# Mutating a minibinder against a NifU C-terminal domain protein

The target is a bacterial NIF system FeS cluster assembly NifU C-terminal domain-containing protein.

Target sequence: MLTVTEGAIAKIVELIDKSPNPVQGLRISASSVSPLKVDYRMAFISEGQEDDVDEVLPYEGFSVYVDPGSQTYVEEATVDYVEGLMGAGFKIERPRSLPEGVDGDLVTRVQSVLDERINPSVAGHGGSVSLIDLRDKTVFLKLEGGCQGCGMADVTLKQGIEVMIKESVPEIEEIYDVTDHADGKNPYYQSSV

Starting binder: PPKSYALEIEAYNTPDGDYDFWFVKLYRNDDDGDEREEVWIYPFESAEEAEEAADRARRRYGR

Every structure and outcome here is predicted by a structural model and unverified by experiment.

## T14N and Y27F

Does predicted binding rise after T14N and Y27F? No, it stays flat. Neither position had a steady contact before. N14 now hydrogen-bonds to the backbone of target F44, and F27 rests against target D39, without evident benefit. The starting binder remains the reference, meaning the best design so far, on which each variant is built.

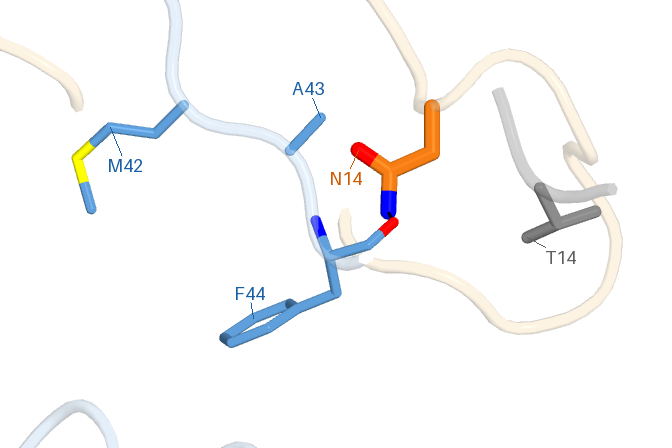
T14N near target M42, A43 and F44, with the old side chain gray, the new one orange and target residues blue. Throughout, dashed lines are the polar contacts of just the one model drawn; the discussion ignores those that don't recur across predictions.

## D20G and R36Y

Is predicted binding diminished with D20G and R36Y? No, it is about the same. G20 gives up a loop hydrogen bond to target S19, while Y36 packs against target R94 and P95, which the arginine only grazed. Loss and gain may cancel, and neither mutation is kept.

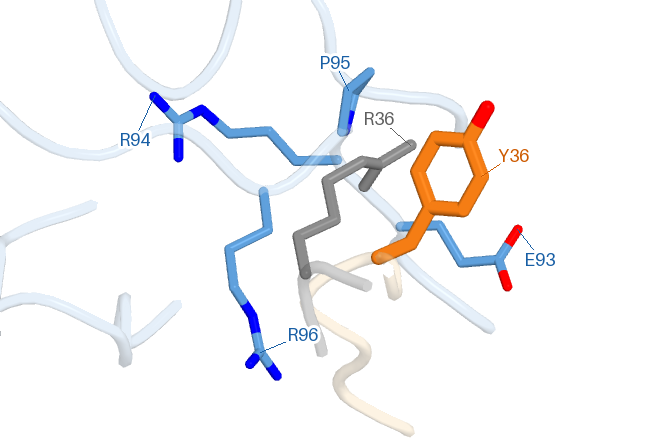
R36Y beside target E93, R94, P95 and R96.

## V39M and Y42E

Would the V39M, Y42E variant be expected to bind better or worse than the reference? Far worse, and the model cannot place it with confidence. Both sites lie in the binder's third strand, where V39 paired with the backbone of target I92. Y42 hydrogen-bonded to the target's L85 and M86 backbone and covered M86, A88 and G89. A charged glutamate probably suits that nonpolar patch poorly, though either mutation could be responsible.

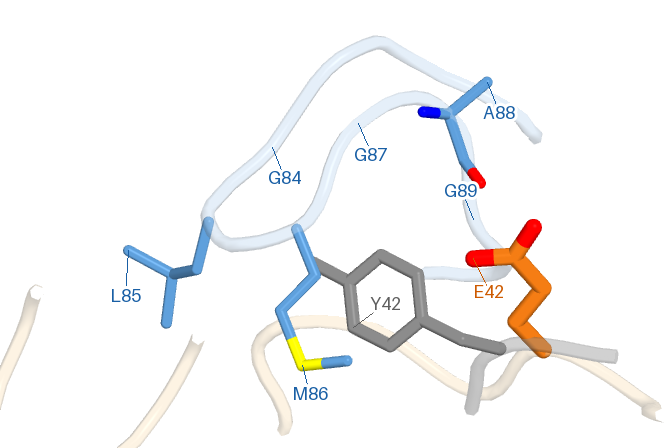
Y42E with target residues G84 through G89.

## Y27R and D34G

Does modelled binding rise after Y27R and D34G? Yes, it rises. In the second strand, R27 forms a salt bridge with target D39, despite the nearby positive charge of target K37. G34 adds a backbone hydrogen bond to target R96 where the aspartate had no steady contact, and binder E35 pairs with R96 too. Glycine's flexibility may help this loop settle, but the two effects cannot be separated. This variant becomes the reference.

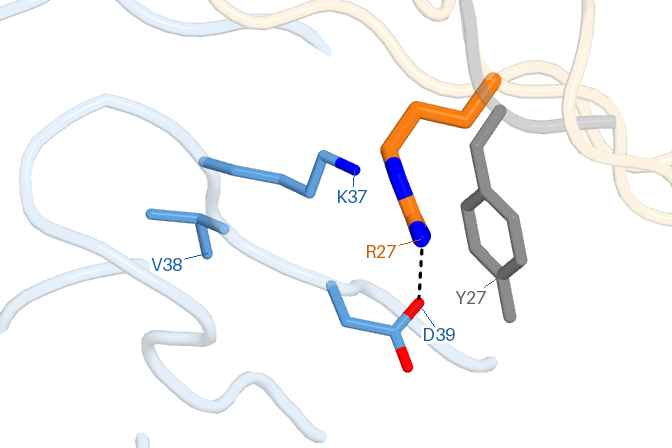
Y27R beside target K37, V38 and D39.

## Y12D, D18N and V39F

Is computed binding diminished with Y12D, D18N and V39F? No, it is essentially unchanged. D12 trades a hydrogen bond to the target's M42 backbone for a salt bridge with target R41, and N18 loses a backbone bond to target N21. F39 preserves the pairing with target I92, suggesting that this position has room for a larger hydrophobic group. The reference stands.

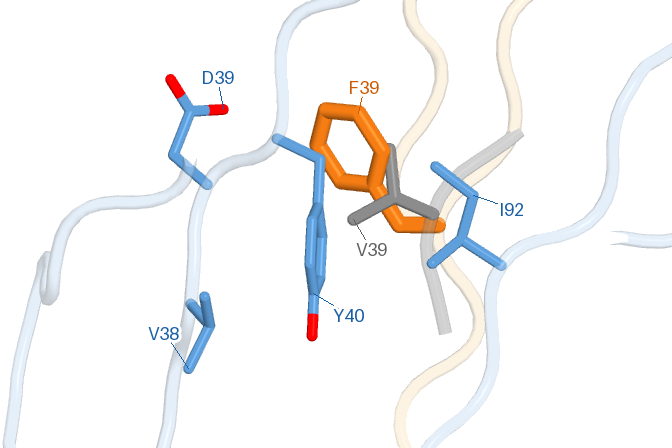
V39F among target V38, D39, Y40 and I92.

## D20M

Would the D20M variant be predicted to bind better or worse? Neither; about the same. Methionine lies against target S19, V23 and F44, whereas the aspartate only skimmed the surface. Since the glycine variant also changed little, this loop position seems to matter little. D20 stays.

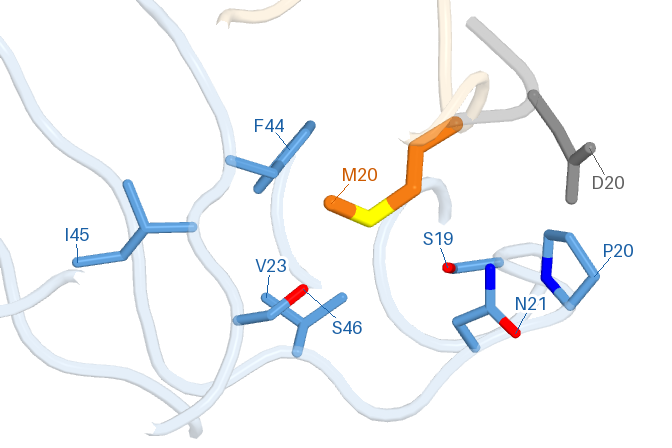
D20M near target S19, P20, N21, V23 and F44 through S46.

## Y19E, K25E and F44A

Does predicted binding rise after Y19E, K25E and F44A? No, it holds level. E19 loses contact with target F44, and A44 with target M86. Reversing the charge at binder position 25 turns a salt bridge with target D39 into likely repulsion, but creates a bridge with target R41, which may compensate. None is carried forward.

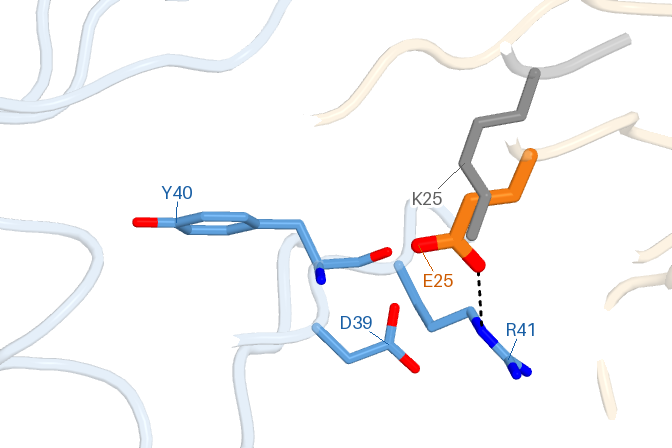
K25E facing target D39, Y40 and R41.

## D32L

Is modelled binding diminished in the D32L variant? No, it is greatly enhanced. The loop aspartate had no steady partner, whereas leucine nestles against target K37 and Q111 and its backbone hydrogen-bonds to target R96. A nonpolar side chain is cheaper to remove from water than a carboxylate, which plausibly lets the loop anchor here. Binder Y5 also gains contacts with target N119, P120 and A123. This is the new reference.

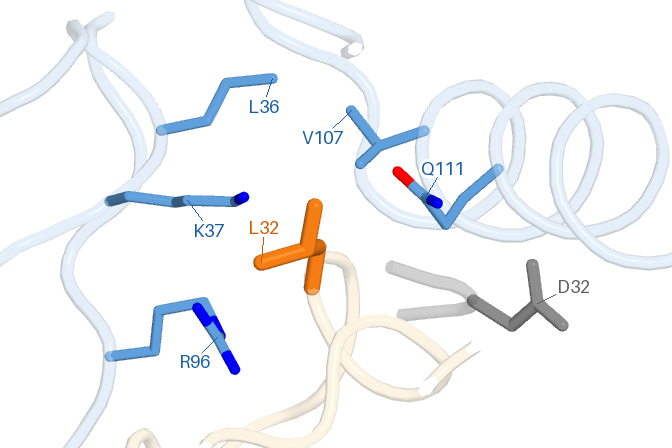
D32L with target L36, K37, R96, V107 and Q111.

## S4R, R27F and R36Y

Would the S4R, R27F, R36Y variant be expected to bind better or worse? Better than the reference. Position 4 has no steady contact before or after. F27 gives up the salt bridge to target D39 but stays against target K37. Y36 replaces a bridge to target E93 with packing along E93 and P95. Aromatic rings may suit these surfaces, yet F27 and Y36 each appeared in an earlier level variant, so any benefit probably depends on context. All three are kept.

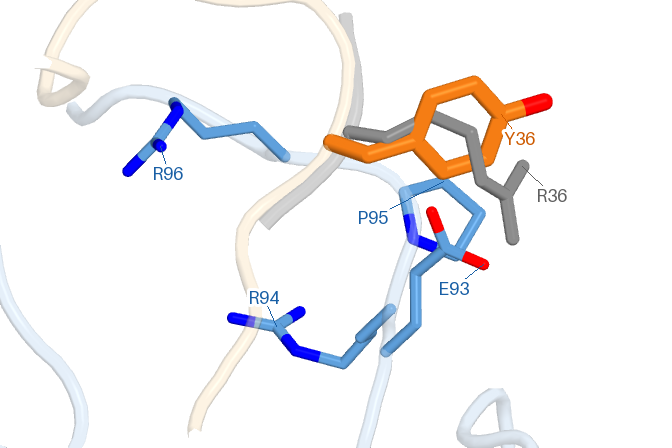
R36Y alongside target E93 through R96.

## D16K

Does computed binding rise after D16K? No, it falls sharply. The loop aspartate only brushed target I45, S46 and Q49, and lysine finds no steady partner. Elsewhere, binder R63 loses its salt bridge to target D115. The added positive charge may be unfavorable, but the local contacts do not explain so large a drop. D16 stays.

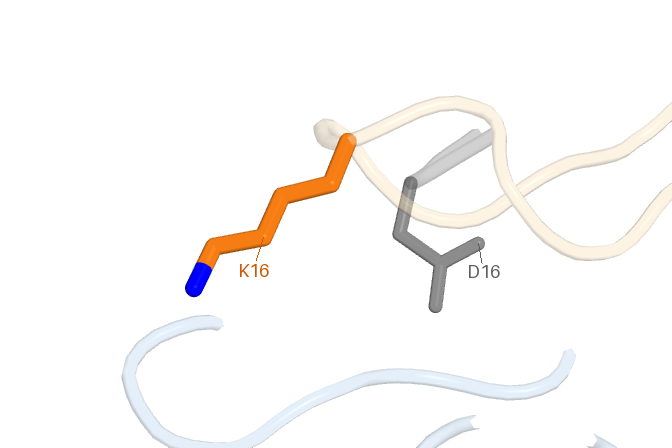
D16K, with no target residue close enough to be drawn.

## P15A, F21L and E35P

Is predicted binding diminished with P15A, F21L and E35P? Yes, it is diminished. L21 still reaches target L15 and F44 but loses target S19. P35 retains the backbone pairing with target R96, and position 15 has no steady contact either way. The smaller side chain at 21 may fill its site less well, or removing and adding prolines may disturb the loops. The variant is set aside.

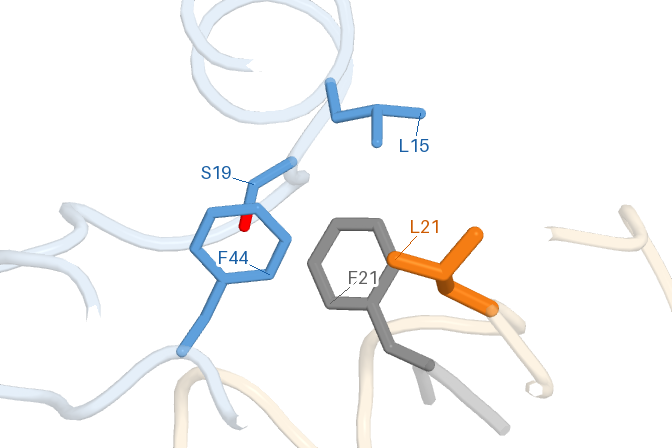
F21L against target L15, S19 and F44.

## D16M, F27Y and E37Q

Would the D16M, F27Y, E37Q variant be predicted to bind better or worse? Neither; it roughly matches the reference. M16 spreads over target V23, F44, I45 and S46, so position 16 evidently need not be acidic. Y27 adds contact with target D39. Q37 loses salt bridges to target R94 and R96, but hydrogen-bonds to V38 and R94 and keeps the strand pairing. Gains may offset losses, and the reference is unchanged.

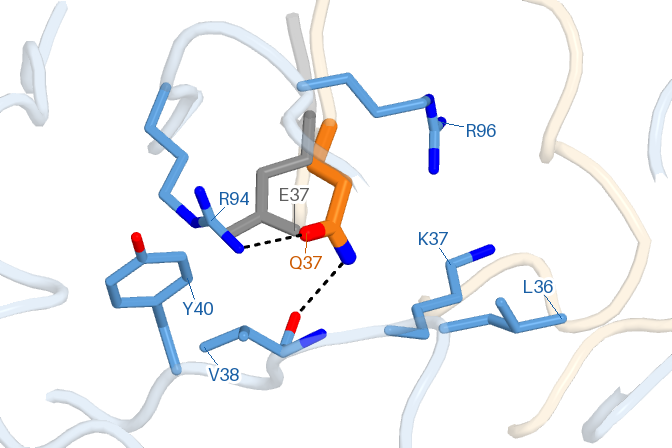
E37Q among target L36, K37, V38, Y40, R94 and R96.

## N29E, L32H and A53Y

Does modelled binding rise after N29E, L32H and A53Y? No, it falls steeply. L32 sat against target L36 and L131 and bonded to R96 through its backbone, while the more polar histidine merely grazes target T108. E29 makes no steady contact. In the helix, Y53 reaches target M86, but binder V24 and L26 lose their hold on it. Losing the leucine anchor fits the D32L result, though the other mutations may contribute. None is kept.

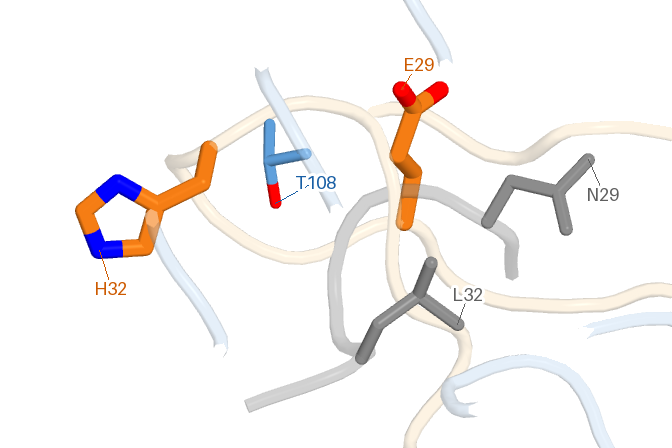
L32H and N29E, shown with target T108.

## P15L, Y36W and A54W

Is computed binding diminished with P15L, Y36W and A54W? Yes, greatly. L15 gains contact with target Q49, W36 adds target R94 to the tyrosine's partners, and W54, like the alanine, hardly reaches target M86. Meanwhile binder T14, F23 and L26 lose contact with target A43, F44 and M86, respectively. The bulkier residues may shift the fit, but no single cause stands out. The reference stays.

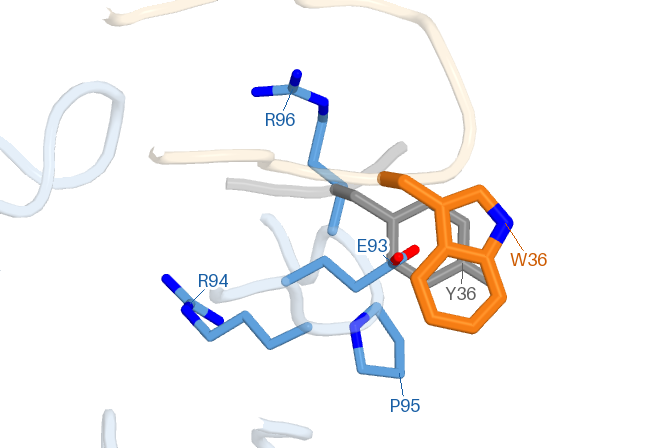
Y36W over target E93, R94, P95 and R96.

## K25E

Would K25E alone be expected to bind better or worse than the reference? Far worse. The lysine's salt bridge to target D39 gives way to neighboring negative charges, and a new hydrogen bond to the target's Y40 backbone appears insufficient. Unlike in the earlier K25E variant, no bridge to target R41 forms, which may explain the different outcome. K25 stays.

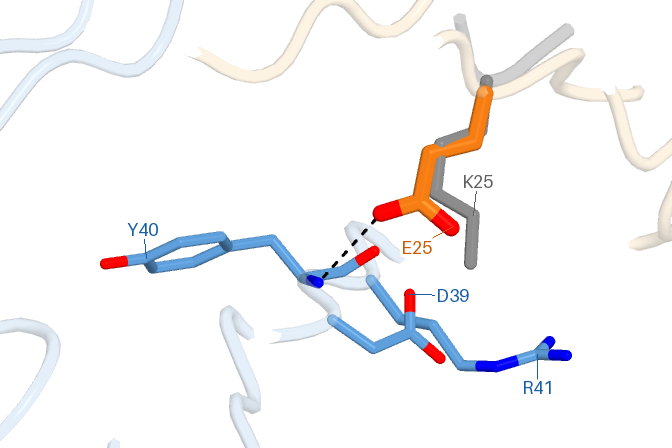
K25E next to target D39, Y40 and R41.

## The final design

The best design overall is the S4R, R27F, R36Y variant, which differs from the start by S4R, Y27F, D32L, D34G and R36Y. It is predicted to bind far better than the starting binder, with a confidently modelled interface.

Final binder: PPKRYALEIEAYNTPDGDYDFWFVKLFRNDDLGGEYEEVWIYPFESAEEAEEAADRARRRYGR

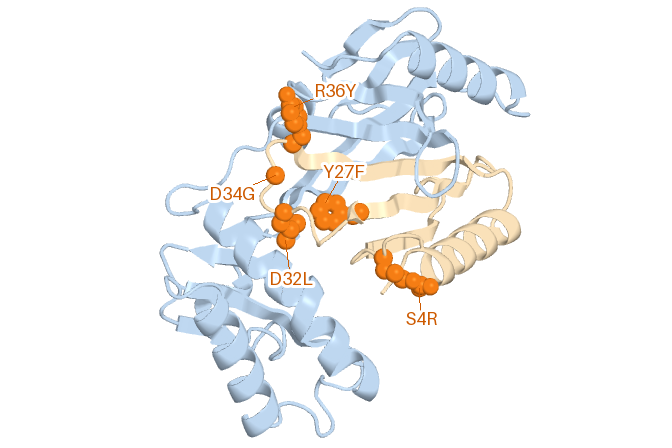
The whole final complex, with the target pale blue, the binder pale orange and side chains that differ from the start as orange spheres.

## What does this target want from a binder?

The predictions favor a strand that pairs, through binder E37, V39 and I41, with the backbone of target R94, I92 and F90. Aromatic W40 and Y42 cover the target's V82 to G89 stretch, while binder V24, L26 and A57 surround target M86. Binder F21 and P43 supply nonpolar contact with target L15.

The clearest predicted gain comes from leucine at binder position 32, which ends up against target L36 and L131 while its loop's backbone bonds to R96. Lysine at 25 is favored opposite target D39. Glycine at 34 and aromatics at 27 and 36 belong to improved variants, though none is tested alone.

The predictions argue against lysine at 16, an uncompensated acid at 25 and, less certainly, polar residues at 32, glutamate at 42 or replacing P15. Extra contact alone, as with D20M, is no assurance of better predicted binding.